# A nanobody on the helical face of PatD

Let's begin with the surface our nanobody covers. The target is PatD, a heterocyst frequency control protein from Cyanobacteriota, and the covered patch is mostly helix, with a short connecting loop. It offers a strip of largely nonpolar side chains among charged and polar ones.

The target sequence is: MLSNDRQQRYRELREQLEELRHQGEGDSLEIATLKTGVDRAQQFLQSQVLPVSISGLNSAEESRTQSYHTELHKQLRLLATDVLFLGSARQASTRQQRQAQIRDRLTTLLRYCDILLEEDSRPAE

The starting nanobody is: QVQLQESGGGLVQAGGSLRLSCAASGNTSDIIVMGWYRQAPGKEREFVAGIDIEGSTYYADSVKGRFTISRDNAKNTVYLQMNSLKPEDTAVYYCAVLYFLLGGSTGYEFYWGQGTQVTVSS

Here is the predicted structure of the unmutated complex.
């Protein structure tokens, strides 16, 4: 296995994102709880995922992995802004729309984690 | 490090239109959202409209359907088209950018312009 350590970090990120998805469901979500969870996921990505070596991947695999890392970083920053703007919504319909956006972005983030886990489990060529 | 230049404010009669613009310069690569806040006398600064780096737009409920935010990516400039203006839209309008701090910080900061006065007369 090229990166058992990298797989574990993707799984840990995925678990944090799954917890955020659950926290973002329902009628009585707390914005402060979402913000704390998003901040934690951002810190984990930056300190535990992005610095891990991708050595042992060929050039094409390395380029794809780096693109997903860049996209994860961007989407987590946008998720933080989604939570910020949820707090400015005064009407229930506006809050529901912004909550749906958060759910959609988390679904995308989870999909990227799944792609990275699939790519990372393939034998190096 | 970000510098914001607003323009387009002024005096207009109710039902009229104005277009605000805000150009960002300097360290713009980490800007995530550009937008507008406003502050009427004796009131707190409130969100008006924003546009993020993916082009998604956000509006305060009080301006939906009347105001439109847009961005020119090549110029790092956002515009606020304000139609069907009402006296209650009278305020100082501030350009705002949301900027993520790099280097391990978990927060982000707002950077503000100096503001432009919009006055809507009845």
């Amino acid at each position: 296995m090229l990166s058992n350590d990298r797989q574990q970090r993707y799984r840990e990120l995925r678990e944090q994102l799954e917890e955020l998805r659950h926290q973002g469901e329902g009628d009585s979500l707390e914005i402060a709880t979402l913000k704390t969870g998003v901040d934690r996921a951002q810190q984990f990505l930056q300190s535990q995922v992005l610095p891990v070596s991708i050595s042992g991947l060929n050039s094409a695999e390395e380029s794809r992995t780096q693109s997903y890392h860049t996209e994860l970083h961007k989407q987590l920053r946008l998720l933080a802004t989604d939570v910020l703007f949820l707090g400015s919504a005064r009407q229930a319909s506006t809050r529901q729309q912004r909550q749906a956006q958060i759910r959609d972005r988390l679904t995308t983030l989870l999909r990227y984690c799944d792609i990275l886990l699939e790519e990372d489990s393939r034998p190096a060529e | 490090q970000v510098q914001l230049q607003e323009s387009g404010g002024g005096l207009v009669q109710a039902g009229g239109s104005l277009r605000l613009s805000c150009a960002a310069s300097g360290n713009t690569s980490d800007i995530i959202v550009m937008g507008w806040y406003r502050q009427a006398p004796g009131k707190e600064r409130e969100f008006v409209a924003g546009i993020d780096i993916e082009g998604s737009t956000y509006y305060a409920d009080s301006v939906k359907g009347r105001f439109t935010i847009s961005r020119d990516n090549a110029k790092n400039t956002v515009y606020l088209q304000m139609n069907s203006l009402k006296p209650e839209d009278t305020a100082v309008y501030y350009c705002a950018v949301l900027y993520f701090l790099l280097g391990g910080s978990t927060g982000y900061e707002f950077y503000w312009g100096q503001g432009t006065q919009v006055t809507v007369s009845s």

Numbering runs sequentially along each chain, with no antibody scheme. The structures you will see are computed, and each change in binding is a prediction that nobody has measured. Every mutant carries one edit to the binder and is compared with the template, the best design up to that point.

## Around target Leu78 and Leu84

We start with I53F. Binder Ile53, in CDR2, rests against target Lys74 and Leu78. Predicted affinity falls sharply, and the model cannot place the mutant with confidence. Both side chains are hydrophobic, so I suspect shape: a broad, rigid ring may not fit where the branched isoleucine does.

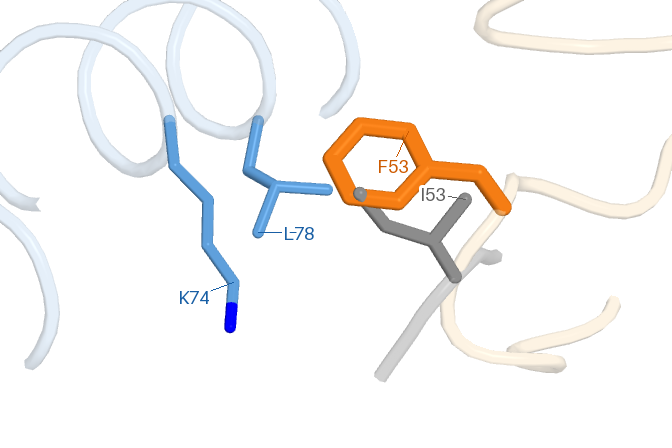
I53F beside target Lys74 and Leu78, with the old side chain in gray, the new one in orange and target residues in blue. Only one of the repeated predictions is pictured each time, with dashes for its possible hydrogen bonds; the text goes by what most predictions agree on, which may be fewer bonds.

Now F110L, in CDR3, where the phenylalanine only grazes target Leu84. This mutant is inferior by the score. The leucine makes no consistent contact with the target. So slight a loss hardly explains the result; perhaps the ring also supports the shape of CDR3.

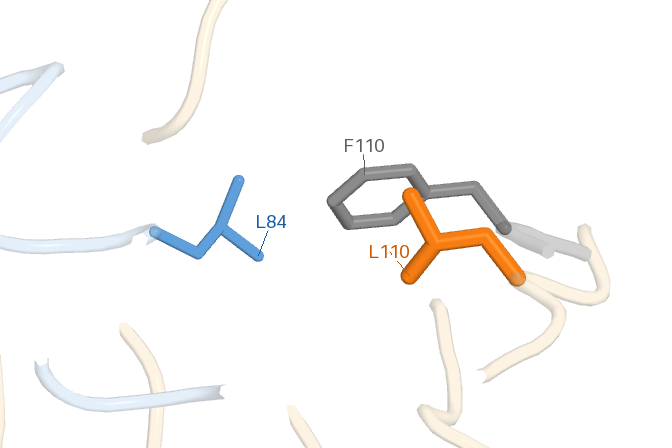
F110L with target Leu84.

E54G takes us back to CDR2. Binder Glu54 forms salt bridges with target Lys74 and Arg105, hydrogen-bonds to Gln75, and lies against Lys74 and Leu78, though it also sits near the like charge of Glu71. With glycine, predicted affinity drops a long way. No reliable pose emerges. Removing the side chain presumably sacrifices far more attraction than it relieves repulsion, and may loosen the loop too.

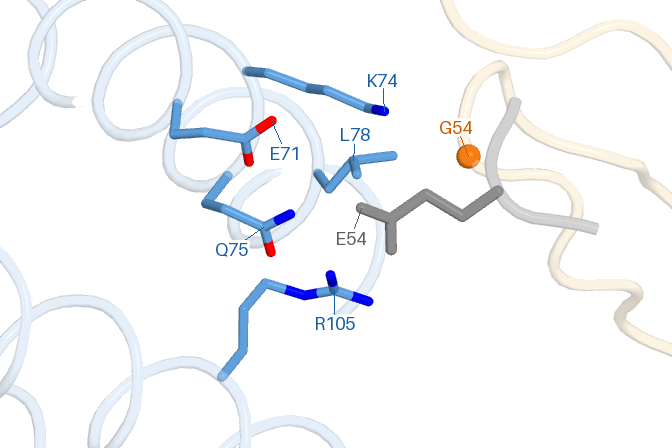
E54G among target Glu71, Lys74, Gln75, Leu78 and Arg105.

In Y108Q, we replace a CDR3 tyrosine that lies on target Leu84. The score puts the mutant below the template. Glutamine merely brushes target Lys35, and binder Leu98 loses its packing on target Thr81. A flexible polar side chain is probably a poor cover for a leucine.

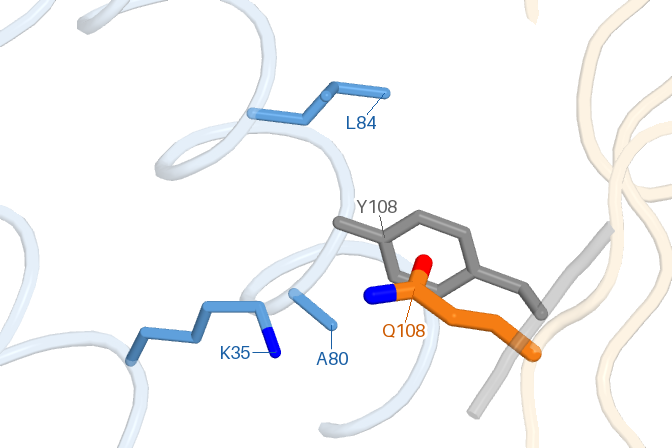
Y108Q with target Lys35, Ala80 and Leu84.

What about E54D? It keeps the negative charge that pairs with target Lys74 and Arg105, on a side chain one carbon shorter. The mutant is far inferior by the score. Its placement is uncertain, so we cannot read its contacts, but charge alone seems insufficient. The carboxylate likely needs glutamate's reach.

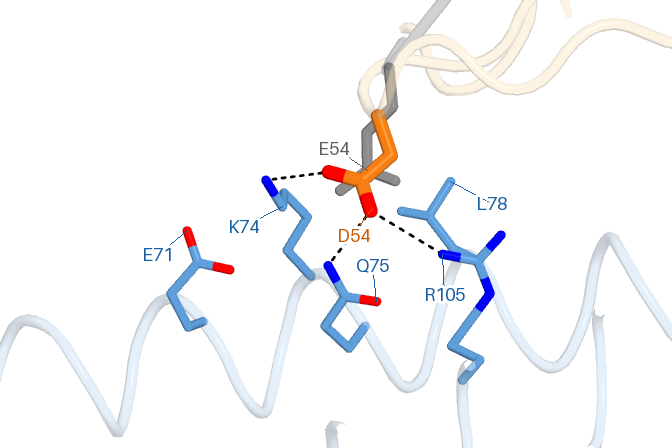
E54D among target Glu71, Lys74, Gln75, Leu78 and Arg105.

## Around target Phe85 and Arg98

Y59Q changes a CDR2 residue whose link to the target is a backbone hydrogen bond with Arg98. Predicted affinity is essentially unchanged, and we keep the template. Gln59 has only a glancing contact with Arg98, which suggests that neither the tyrosine ring nor that bond is indispensable.

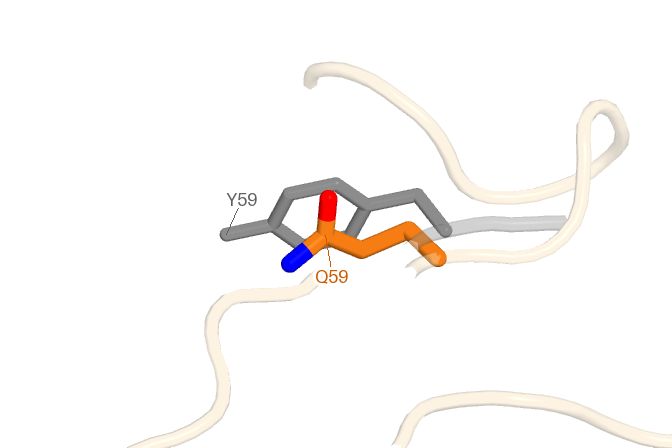
Y59Q, with no target residue near enough to be drawn.

Next is V33F, in CDR1, where the valine packs against target Thr81 and Phe85. Here predicted affinity falls steeply. The model finds no convincing arrangement for the complex. A small side chain probably lets CDR1 sit close to the helix, whereas a ring would push the two apart.

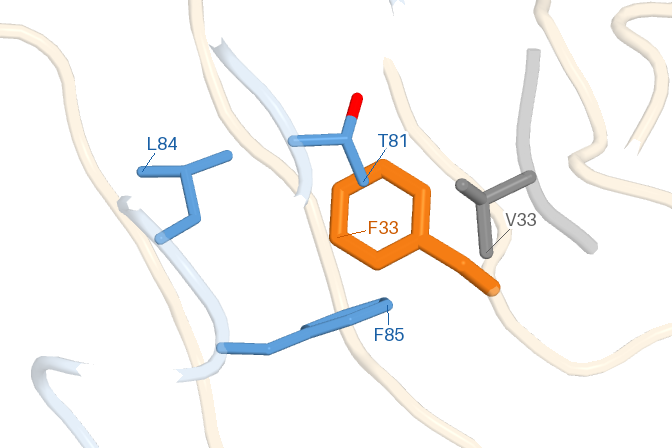
V33F facing target Thr81, Leu84 and Phe85.

With Y58A we trim a CDR2 tyrosine that lies against target Phe85 and Gln101 and hydrogen-bonds to the latter. By the score, the mutant is greatly inferior. We get no trustworthy pose. Alanine can offer neither a broad packing surface nor a hydroxyl, and this edit cannot tell us which loss matters more.

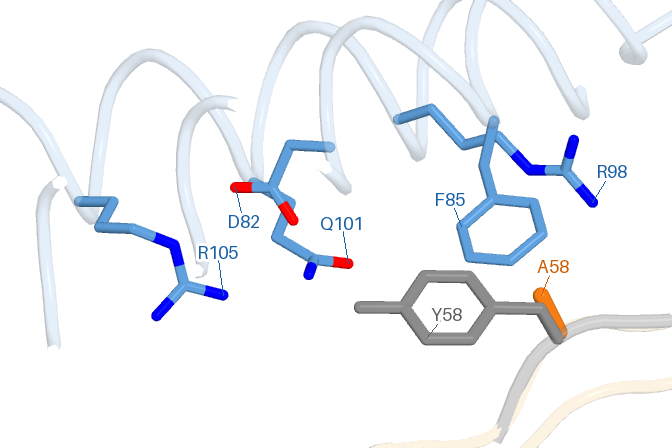
Y58A laid onto the earlier design's pose, with target Asp82, Phe85, Arg98, Gln101 and Arg105.

## CDR3 against target Ala80 and Leu84

Y108F removes just the hydroxyl from the binder tyrosine on target Leu84. The score comes out about level, so the tyrosine stays. Phenylalanine still packs on Leu84. Set this beside the glutamine mutant, and the ring looks like the useful part, with the hydroxyl adding little.

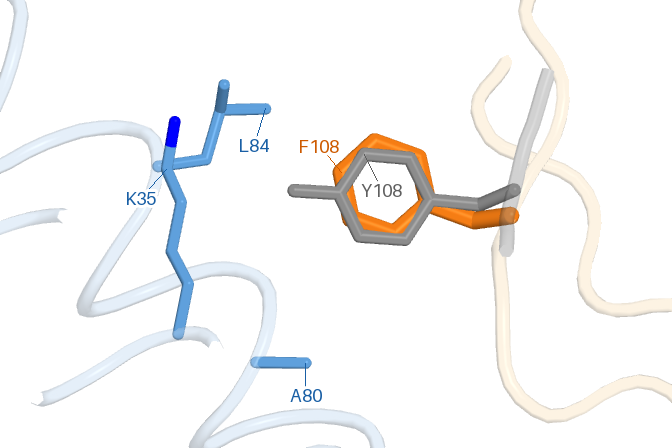
Y108F with target Lys35, Ala80 and Leu84.

Along the same loop we have F100Q. Binder Phe100 sits against target Arg77 and Ala80. The result is a large fall in predicted affinity, with no dependable pose to inspect. A flat ring can cover both an alanine methyl and the long stem of an arginine, and glutamine probably cannot supply that surface.

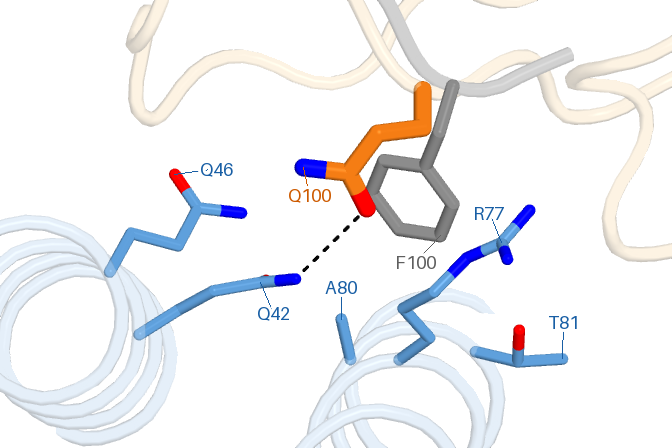
F100Q among target Gln42, Gln46, Arg77, Ala80 and Thr81.

## CDR2 and CDR1 across the helices

Y59W puts a larger ring on the binder residue whose backbone bonds to target Arg98. Predicted affinity falls. Tryptophan makes only faint contact with Arg98, while neighboring Tyr58 gains a hydrogen bond to target Asp82 and stops packing on Gln101. Since glutamine is tolerated here, the extra bulk may be unsettling CDR2, though the contacts give no clear cause.

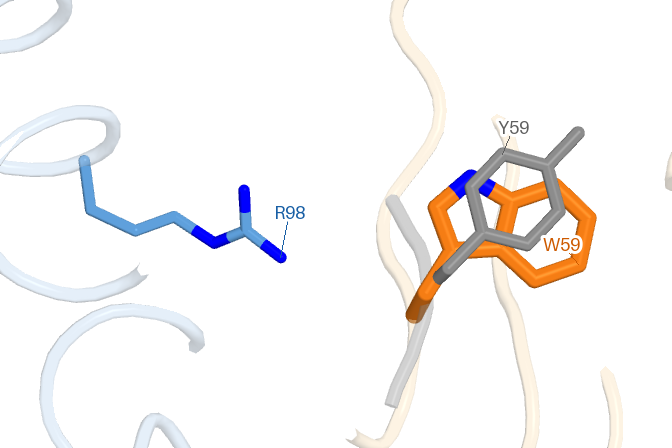
Y59W with target Arg98.

Then comes E54L, which puts a hydrophobic side chain in place of the glutamate that touches target Leu78 and bonds to Lys74, Gln75 and Arg105. This mutant scores far below the template, and its docking is unresolved. Leucine could in principle pack, but it has no polar tip. Taken with glycine and aspartate, it suggests that this position needs length and a polar, probably acidic, end together.

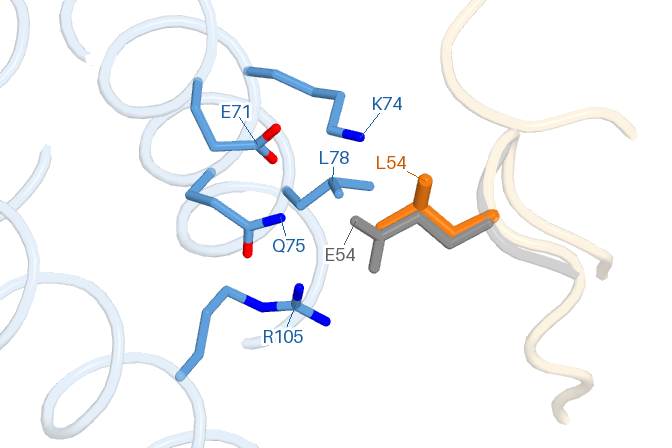
E54L laid onto the earlier design's pose, with target Glu71, Lys74, Gln75, Leu78 and Arg105.

In CDR1, I32Y replaces an isoleucine nestled against target Arg77 and Thr81. Predicted affinity goes down substantially. The model settles on no firm pose. As at neighboring position 33, I infer that there is too little room against the helix for an aromatic ring.

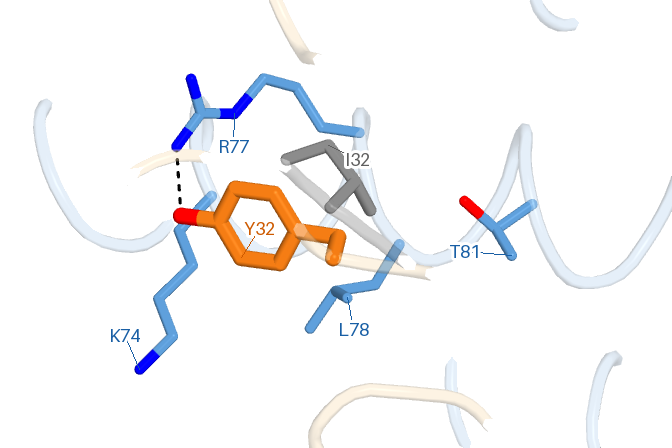
I32Y facing target Lys74, Arg77, Leu78 and Thr81.

## Around target Asp39 and Leu78

T106V swaps a hydroxyl for a methyl on a CDR3 residue that packs against target Asp39. The mutant is superior by the score and becomes the template. Valine packs on target Gln42 and Gln43. Elsewhere, binder Asp61 gains packing on target Arg90, and binder Asp30 loses its backbone hydrogen bond to Arg77. Valine keeps threonine's shape and may sit more comfortably on the glutamines' carbon stems, although the distant shifts could also contribute.

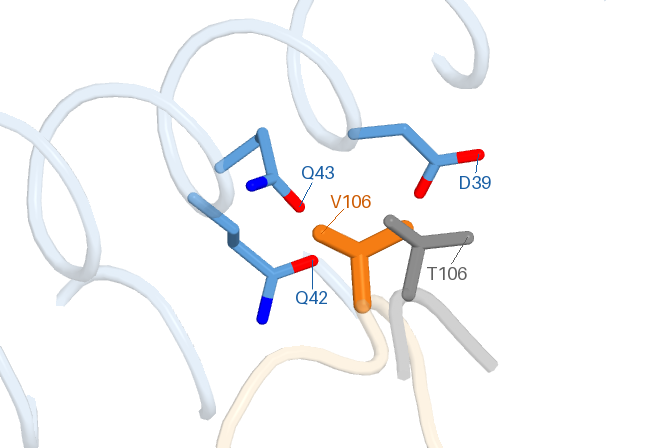
T106V with target Asp39, Gln42 and Gln43.

On that new template, D52N neutralizes a CDR2 aspartate lying against target Leu78. Predicted affinity rises, and the edit is carried forward. Asparagine still packs on Leu78. Binder Tyr58 leaves target Gln101 and hydrogen-bonds to Asp82, while binder Glu54 loses its salt bridge to Lys74. Plausibly a neutral amide costs less than a charge to bury beside a leucine. I would not credit the Asp82 bond alone, because it also appears in the inferior Y59W.

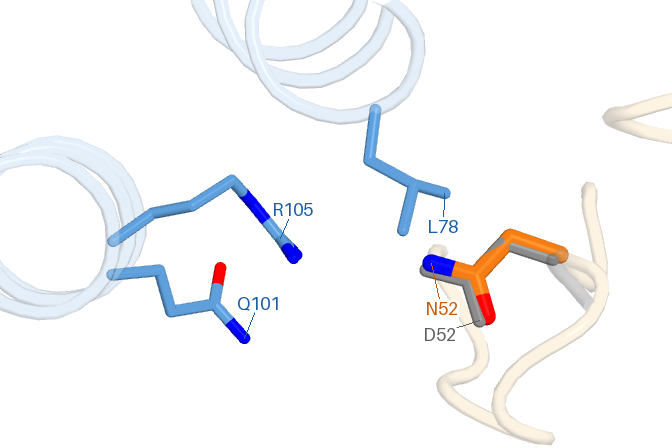
D52N with target Leu78, Gln101 and Arg105.

## The whole interface

The best design overall is T106V+D52N. It is far superior to the starting nanobody by the score, and its interface is predicted with confidence.

Its sequence is: QVQLQESGGGLVQAGGSLRLSCAASGNTSDIIVMGWYRQAPGKEREFVAGINIEGSTYYADSVKGRFTISRDNAKNTVYLQMNSLKPEDTAVYYCAVLYFLLGGSVGYEFYWGQGTQVTVSS

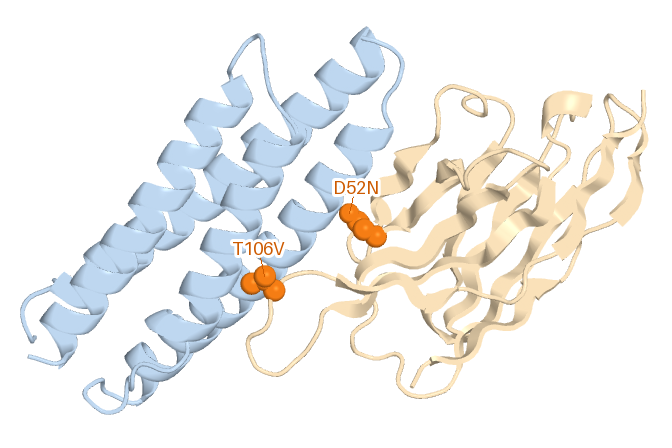
The whole final complex, with the target in pale blue, the binder in pale orange and the side chains changed from the start as orange spheres.

So what does PatD want from a binder? The predictions favor compact hydrophobic side chains at binder positions 32, 33 and 53, against target Leu78, Thr81, Phe85 and the stem of Lys74. They favor rings around these: Tyr58 on target Phe85, Phe100 on Arg77 and Ala80, and tyrosine or phenylalanine at 108 on Leu84. Phe110 is also preferred to leucine, despite its marginal contact.

Among polar groups, they favor glutamate at binder position 54, reaching target Gln75 and Arg105, and neutral asparagine at 52, beside Leu78. At 106, valine is preferred to threonine against target Asp39, Gln42 and Gln43. Binder framework residues Phe47, Asp61 and Lys64 extend the modelled interface toward target Ser88 through Thr94, but remain untested.

The predictions argue against aromatic bulk at 32, 33 or 53, tryptophan at 59, a shorter or nonpolar residue at 54, and stripping the rings from 58, 100 or 108. What they favor is keeping that close fit and making the edits at 52 and 106, which change polarity while preserving shape.